How do you grip a surface that mixes positive charges with aromatic rings, prolines and small polar groups? The charged and polar groups need partners to replace the water they lose, while the rings need something to lie against. That is the problem posed by this site on the HicA-like toxin of an Actinomycetes HicAB toxin-antitoxin system. All structures and binding outcomes here are computed, and none comes from an assay.

Target sequence: MGYWKKHPRKDLEEVLEVYDQHGWRVEDPPKYYRVKCPCGDHQRSIHLTPSNPNYGKQALQWLYRQPCTETEGGAGCR

Starting minibinder, 76 residues: SMEAAIAAELARPYVRELRRILRAARSKEERGFLADEYLDSSIPRIEREVERRGLSEEAVYILVDRLIETVKAFNS

The predicted pose of the binder on its target:
């Protein structure tokens, strides 16, 4: 259970939980979610009603491509 | 409000480009992908532009809402 307002789509709520597990900060402004990497150099939105059915999968793929996710400390962050 | 009027003006080029993208898409699937990609890529730029102008975060949400409504209107 995250500290943010639960995403209305269960699959996207699971995406946010994965981001949190990797140390990303989850923010829940009124119109979209914002996820920020631990070093603050990377962020993206996870919006409420994506049109693309593969949105959640693509958001996870984006997470795993970020250097902060795959390396300890800030050495891989850009 | 004055911030709402400024946000509406700032939204115009984003809405125009989004409509161009939506019209150019060759399928419903491509349209959905490109709409989501444009919205997500635009949000950080919108946040920086609003911050640089000294506007509140409300201006960001007005701008983003206009993009969301543009997609909804196109798909209706």
């Amino acid at each position: 259970m995250g500290y943010w307002k639960k995403h209305p789509r269960k699959d996207l709520e699971e995406v946010l939980e994965v981001y949190d597990q990797h140390g990303w900060r989850v923010e829940d402004p009124p119109k979209y979610y914002r996820v920020k990497c631990p070093c603050g150099d990377h962020q993206r939105s996870i919006h409420l009603t994506p049109s693309n059915p593969n949105y959640g999968k693509q958001a996870l793929q984006w997470l795993y491509r970020q250097p902060c996710t795959e390396t300890e400390g800030g050495a891989g962050c850009r | 409000s004055m911030e709402a009027a400024i946000a509406a003006e700032l939204a115009r080029p984003y809405v125009r480009e989004l409509r161009r993208i939506l019209r150019a898409a060759r399928s419903k699937e491509e349209r959905g992908f490109l709409a989501d990609e444009y919205l997500d890529s635009s949000i950080p730029r919108i946040e920086r532009e609003v911050e640089r102008r000294g506007l509140s975060e409300e201006a960001v949400y007005i701008l983003v809402d206009r993009l969301i409504e543009t997609v909804k209107a196109f798909n209706s």

The binder lays helices 2 and 3 against the target. Each mutant is built on the best binder so far, called the template, and compared with it. Mutations carry forward only when they improve the prediction.

## V50→A/Y61→A

Binder V50, in helix 2, has no lasting contact with the target, while Y61, in helix 3, rests on target P29, P30 and Y32. Were the binder to take on both alanines, the predicted result would be a large improvement in binding. This mutant becomes the template.

A61 sits against target P30 and K31. A smaller side chain may let that loop settle closer, though neither mutation is tested alone.

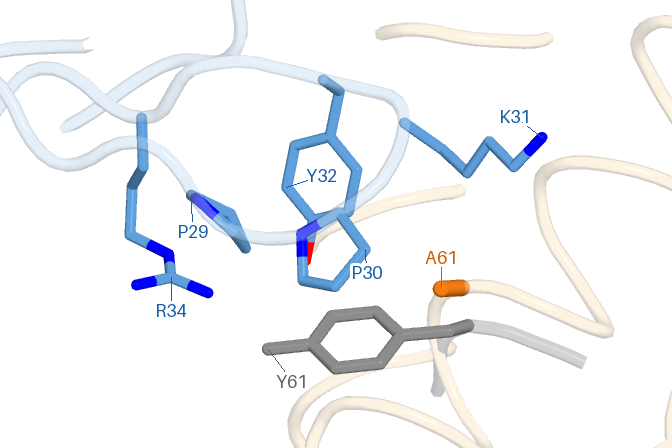
Y61→A beside target P29, P30, K31 and Y32, with the old side chain gray, the new one orange and target residues blue. In every panel, a dashed line is a polar contact in that particular model; the text counts only contacts that most of the models share.

## R12→A

Binder R12 lies in helix 1, away from the interface. Introducing R12→A leaves predicted affinity about the same, and the template stays. Alanine makes no contact either, which probably explains the indifference.

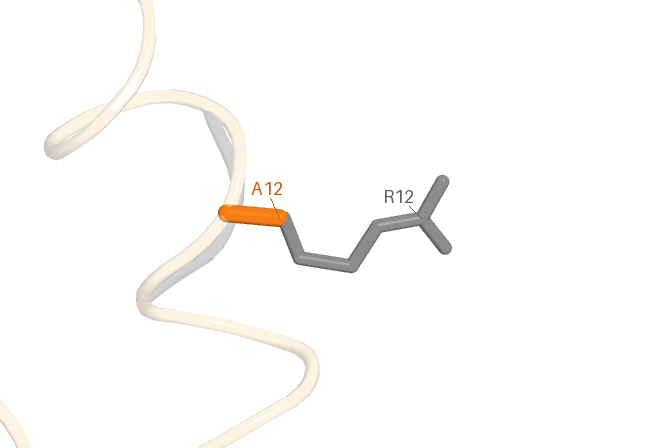
R12→A, with no target residue close enough to draw.

## L39→I

Binder L39, in helix 2, leans on target H47. It seems that L39→I is favorable to predicted binding, and it joins the template.

I39 still meets H47, but its surroundings shift. Binder D36 regains a hydrogen bond to target H47 seen in the starting design, binder I68 reaches the same ring, and binder D40 trades its hydrogen bond to target S45 for packing. Branching nearer the backbone may seat the histidine better.

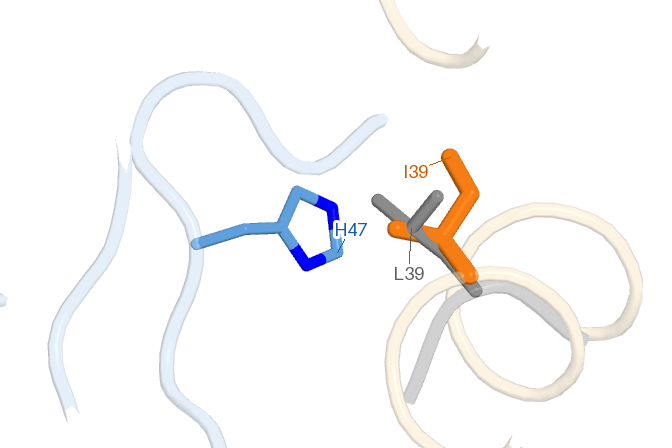
L39→I next to target H47.

## E57→Q/E58→P

In helix 3, binder E57 grazes target P29 and P30, and E58 grazes P30. With E57→Q/E58→P, modelled binding weakens.

Q57 rests on target P29 and hydrogen-bonds to target Y32, while P58 has no lasting contact. The new contacts don't explain the loss. Proline may disturb the helix, or shedding two negative charges may cost attraction to this basic site.

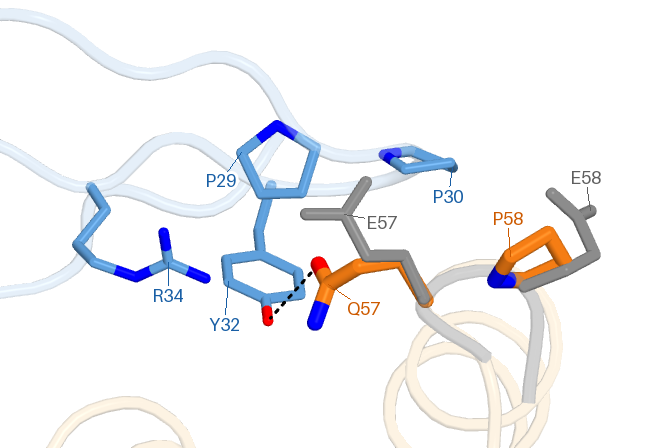
E57→Q/E58→P near target P29, P30, Y32 and R34.

## D40→E/E57→V

Binder D40, in helix 2, forms a salt bridge with target R44 and hydrogen bonds with target H47 and Y55. Binder E57 only brushes the target's prolines. D40→E/E57→V likely disfavors complex formation, and the predicted loss is large.

No reliable bound arrangement emerges. Glutamate keeps the charge but adds a carbon, so it may overshoot aspartate's partners, though the valine could also contribute.

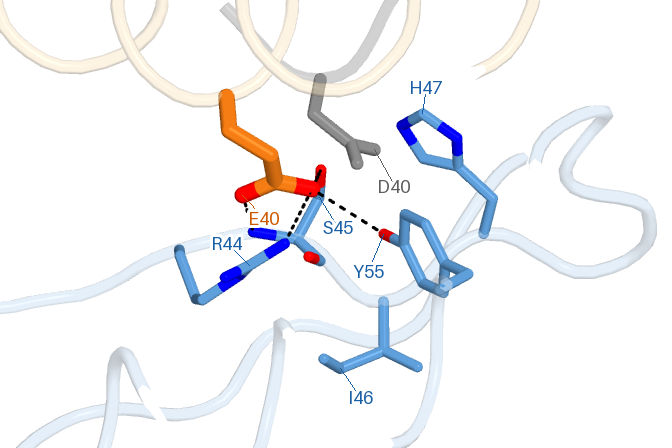
D40→E among target R44, S45, H47 and Y55.

## D36→L/E47→V

In helix 2, binder D36 hydrogen-bonds to target H47 and the backbone of target S51 and N52. Binder E47 hydrogen-bonds to target Y32 and forms a salt bridge with target R34. Note on D36→L/E47→V: predicted binding goes down sharply.

The binder has no convincing placement. Hydrocarbon side chains cannot accept hydrogen bonds, so both patches are presumably left without partners.

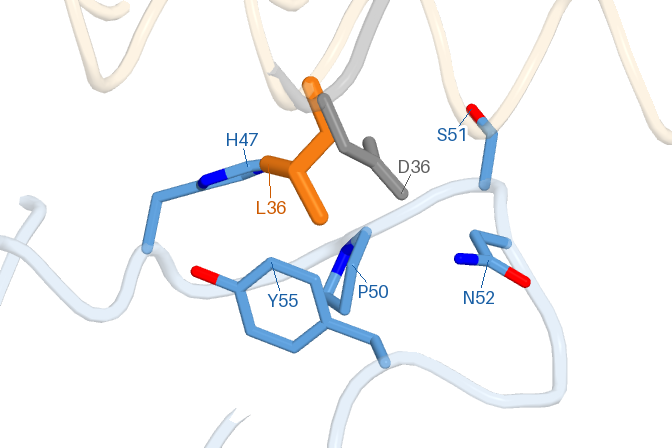
D36→L overlaid on the template's pose, near target H47, S51, N52 and Y55.

## D36→F/E57→V

Besides its hydrogen bonds, binder D36 fits against target P50 and Y55, while binder E57 sits at the rim. Were the binder to take on D36→F/E57→V, the expected result would be a severe loss of binding.

The modelled complex becomes uncertain. Despite the rings nearby, phenylalanine is probably too bulky and nonpolar here, although its effect is not separated from the valine's.

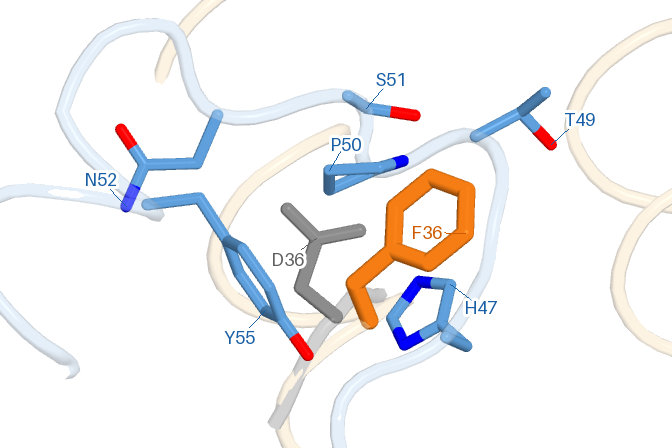
D36→F overlaid on the template's pose, near target H47, P50, S51 and Y55.

## R26→K/I39→R

Binder R26 occupies a loop with no lasting target contact, and I39 touches target H47. Introducing R26→K/I39→R greatly decreases predicted affinity.

No dependable pose remains. The arginine at 39 is the likelier cause, since it brings a long, positive side chain into a close contact on an already basic surface.

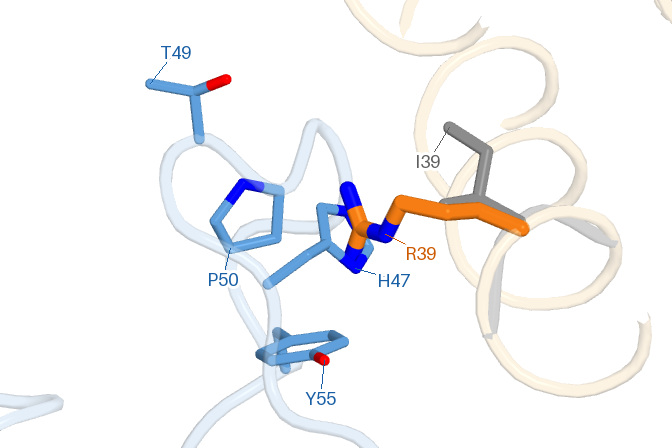
I39→R overlaid on the template's pose, near target H47, T49, P50 and Y55.

## D40→N/E47→N

Binder D40 and E47 pair with target R44 and R34, respectively. It seems that placing asparagine at both positions is strongly unfavorable to computed binding.

The binder's position is unresolved. Asparagine can hydrogen-bond but has no charge, which suggests that polarity alone is not enough. At 47 it also shortens the reach.

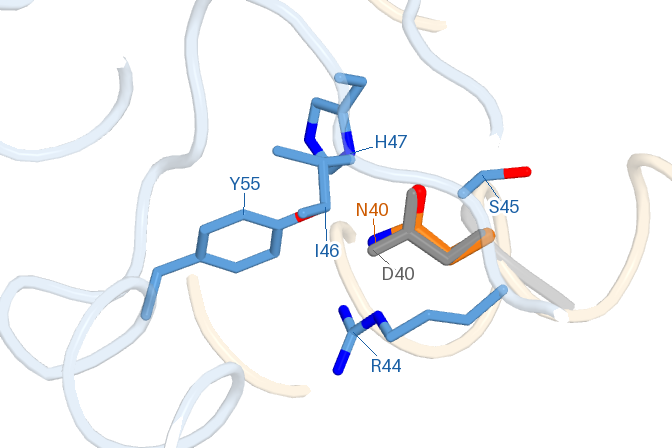
D40→N overlaid on the template's pose, near target R44, S45, H47 and Y55.

## E47→K/D65→Y

Binder E47 engages target Y32 and R34, while D65, in helix 3, lies against target K31. With E47→K/D65→Y, predicted binding weakens drastically.

There is no trustworthy complex to inspect. Lysine may repel target R34, and tyrosine removes a negative charge beside target K31. Either could be costly.

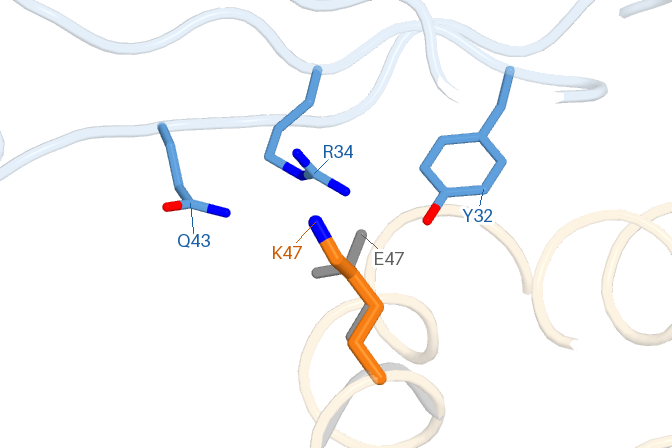
E47→K overlaid on the template's pose, near target Y32, R34 and Q43.

## E58→A

Binder E58 makes only glancing contact with target P30. By prediction, E58→A likely leaves complex formation unaffected, so the template keeps E58.

Alanine loses that contact at little apparent cost. The earlier setback with E57→Q/E58→P therefore probably involves more than losing this glutamate.

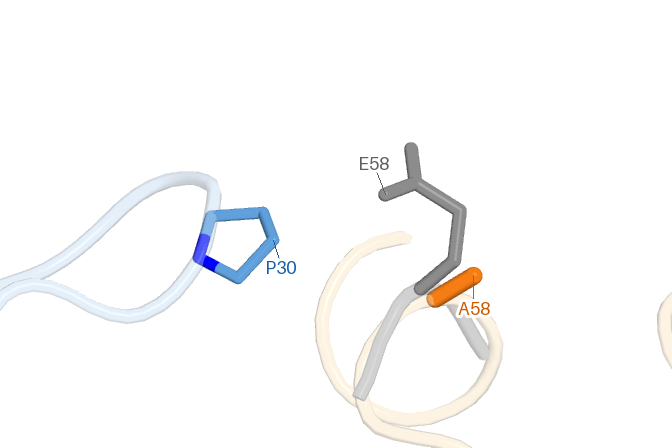
E58→A beside target P30.

## G32→F/I43→Q

In helix 2, binder G32 skims target S51 and N52, and I43 presses on target Y32 and S45. Note on G32→F/I43→Q: computed binding falls steeply.

No clear binding mode appears. Phenylalanine may crowd the target loop, glutamine may spoil a nonpolar contact with the tyrosine ring, or both.

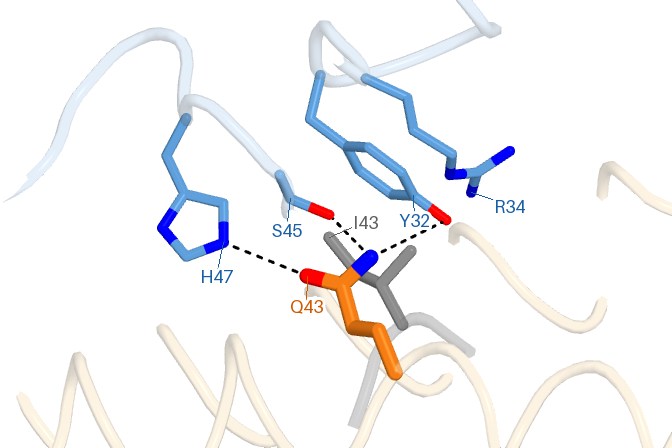
I43→Q among target Y32, R34, S45 and H47.

## D36→A/E58→Y

Binder D36 bonds to target H47 and the S51–N52 backbone, whereas binder E58 hardly reaches target P30. Were the binder to take on D36→A/E58→Y, the result would be a large predicted loss of binding.

The pose is unreliable. Since E58 appears dispensable, suspicion falls on the missing aspartate hydrogen bonds, though a bulky tyrosine could bring its own problems.

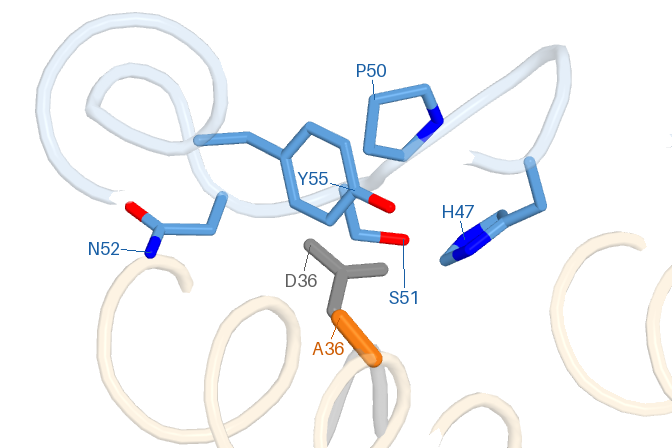
D36→A overlaid on the template's pose, near target H47, S51, N52 and Y55.

## D40→S/I43→W

Binder D40 links target R44, H47 and Y55, and one turn along, binder I43 meets target Y32 and S45. Introducing D40→S/I43→W sharply decreases modelled affinity.

The binder cannot be placed with confidence. Serine cannot keep the salt bridge, and tryptophan may be too large for isoleucine's space.

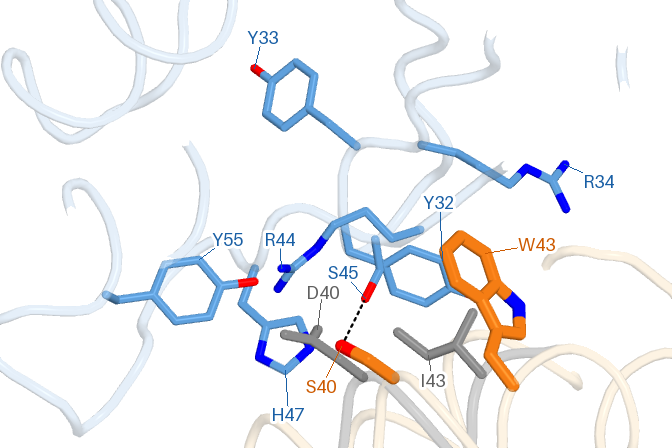
D40→S/I43→W facing target Y32, R34, R44, S45, H47 and Y55.

## F33→N

Binder F33, in helix 2, rests against target Q58. It seems that F33→N is inconsequential for predicted binding, and the template keeps F33.

N33 hydrogen-bonds to target N52 instead. One modest contact plausibly makes up for the other.

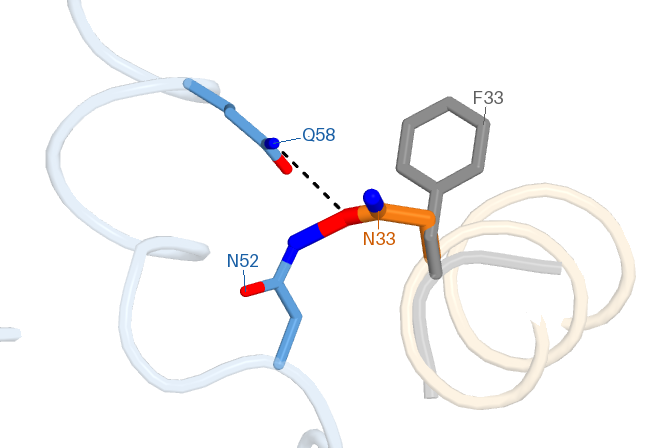
F33→N near target N52 and Q58.

## E58→V/D65→W

Binder E58 brushes target P30, and D65 contacts target K31. With E58→V/D65→W, binding is expected to weaken greatly.

No credible complex emerges. As with tyrosine at 65, a large ring replaces an acid beside a lysine, which may hurt both fit and charge pairing. Valine, a poor helix former, may add to the damage.

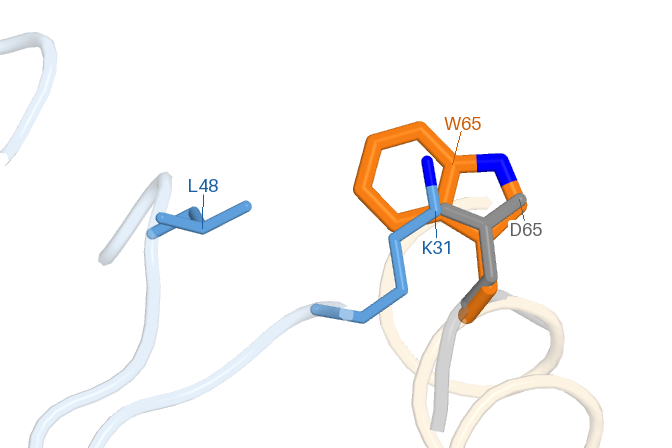
D65→W near target K31 and L48.

## A61→Q/N75→S

Binder A61 nestles against target P30 and K31, while N75, at the end of helix 3, just reaches target S51. A61→Q/N75→S likely disfavors complex formation, by a wide predicted margin.

The new contacts cannot be read reliably. Together with the gain when Y61 is trimmed, this suggests limited room at 61, although both results involve a second mutation.

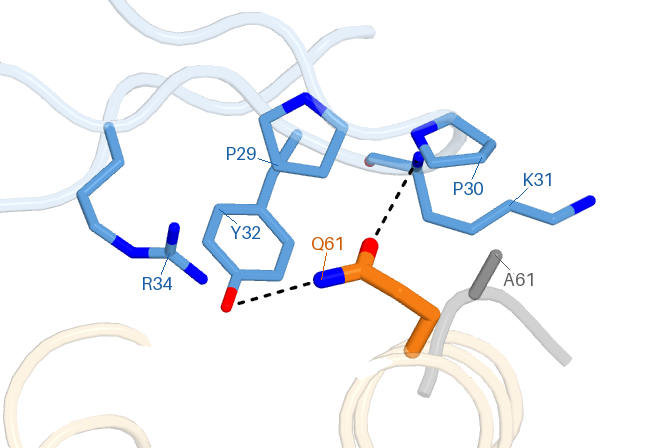
A61→Q beside target P29, P30, K31 and Y32.

## D40→Y/V60→L

Binder D40 holds the salt bridge to target R44, and V60, in helix 3, touches target Y32. Note on D40→Y/V60→L: predicted binding drops a long way.

The binder finds no well-defined seat. Tyrosine probably disrupts the polar network at 40, so little can be concluded about the leucine.

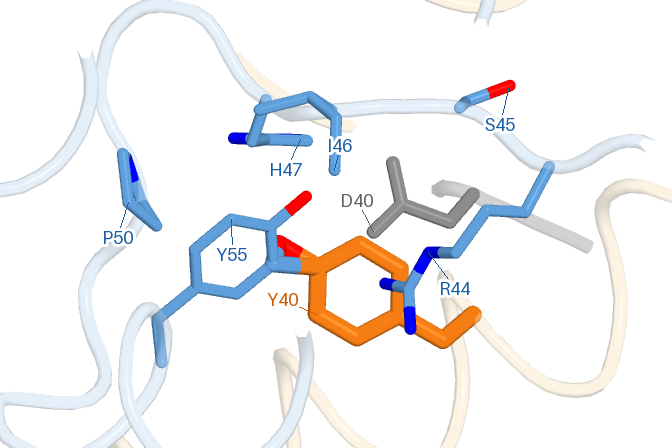
D40→Y among target R44, S45, H47 and Y55.

## G32→A/I46→M

Binder G32 lightly touches target S51 and N52, while I46, also in helix 2, has no lasting target contact. Were the binder to take on G32→A/I46→M, the predicted result would be an improvement in binding. Both mutations enter the template.

A32 now packs against target S51 and N52, and M46 stays off the interface. A methyl group may fill a gap too small for phenylalanine and steady the helix, though an indirect contribution from methionine remains possible.

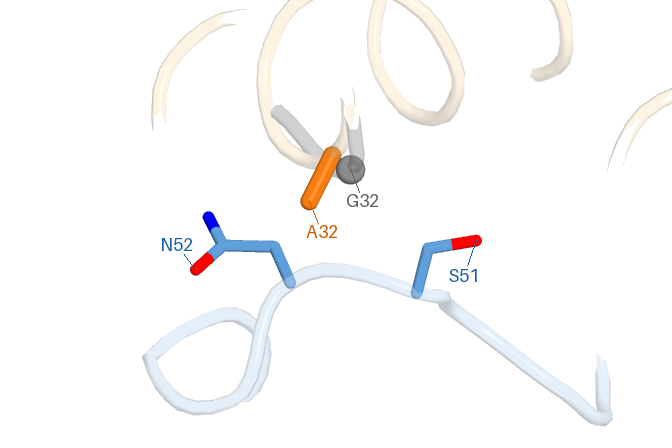
G32→A beside target S51 and N52.

## What this target wants

The best design carries G32→A/L39→I/I46→M/V50→A/Y61→A. It is predicted to bind far better than the start, with a confidently modelled interface.

Final sequence: SMEAAIAAELARPYVRELRRILRAARSKEERAFLADEYIDSSIPRMEREAERRGLSEEAVAILVDRLIETVKAFNS

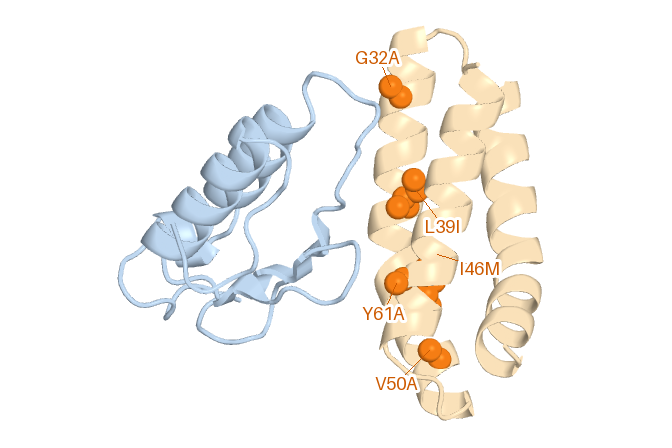
The final complex, with the target pale blue, the binder pale orange and side chains that differ from the start as orange spheres.

The predictions favor a row of acids along binder helix 2: D36 for target H47 and the S51–N52 backbone, D40 for target R44, H47 and Y55, and E47 for target Y32 and R34. On helix 3, D65 forms a salt bridge with target K31 in the final model. Every mutant that replaces one of these acids fares far worse, though each carries two mutations.

Around the acids, the predictions favor compact nonpolar side chains. Binder I39 suits target H47, the only gain traced to a single mutation. Binder I43, V60 and V64 cover target Y32, and alanines at binder positions 32 and 61 fit against the target's loops. Binder positions 12, 33 and 58 each tolerate the single substitution tried.

The changes to avoid, as far as these predictions go, are removing or lengthening the key acids, adding positive charge to the binding face, putting bulky residues into the close contacts and, more tentatively, placing proline in helix 3.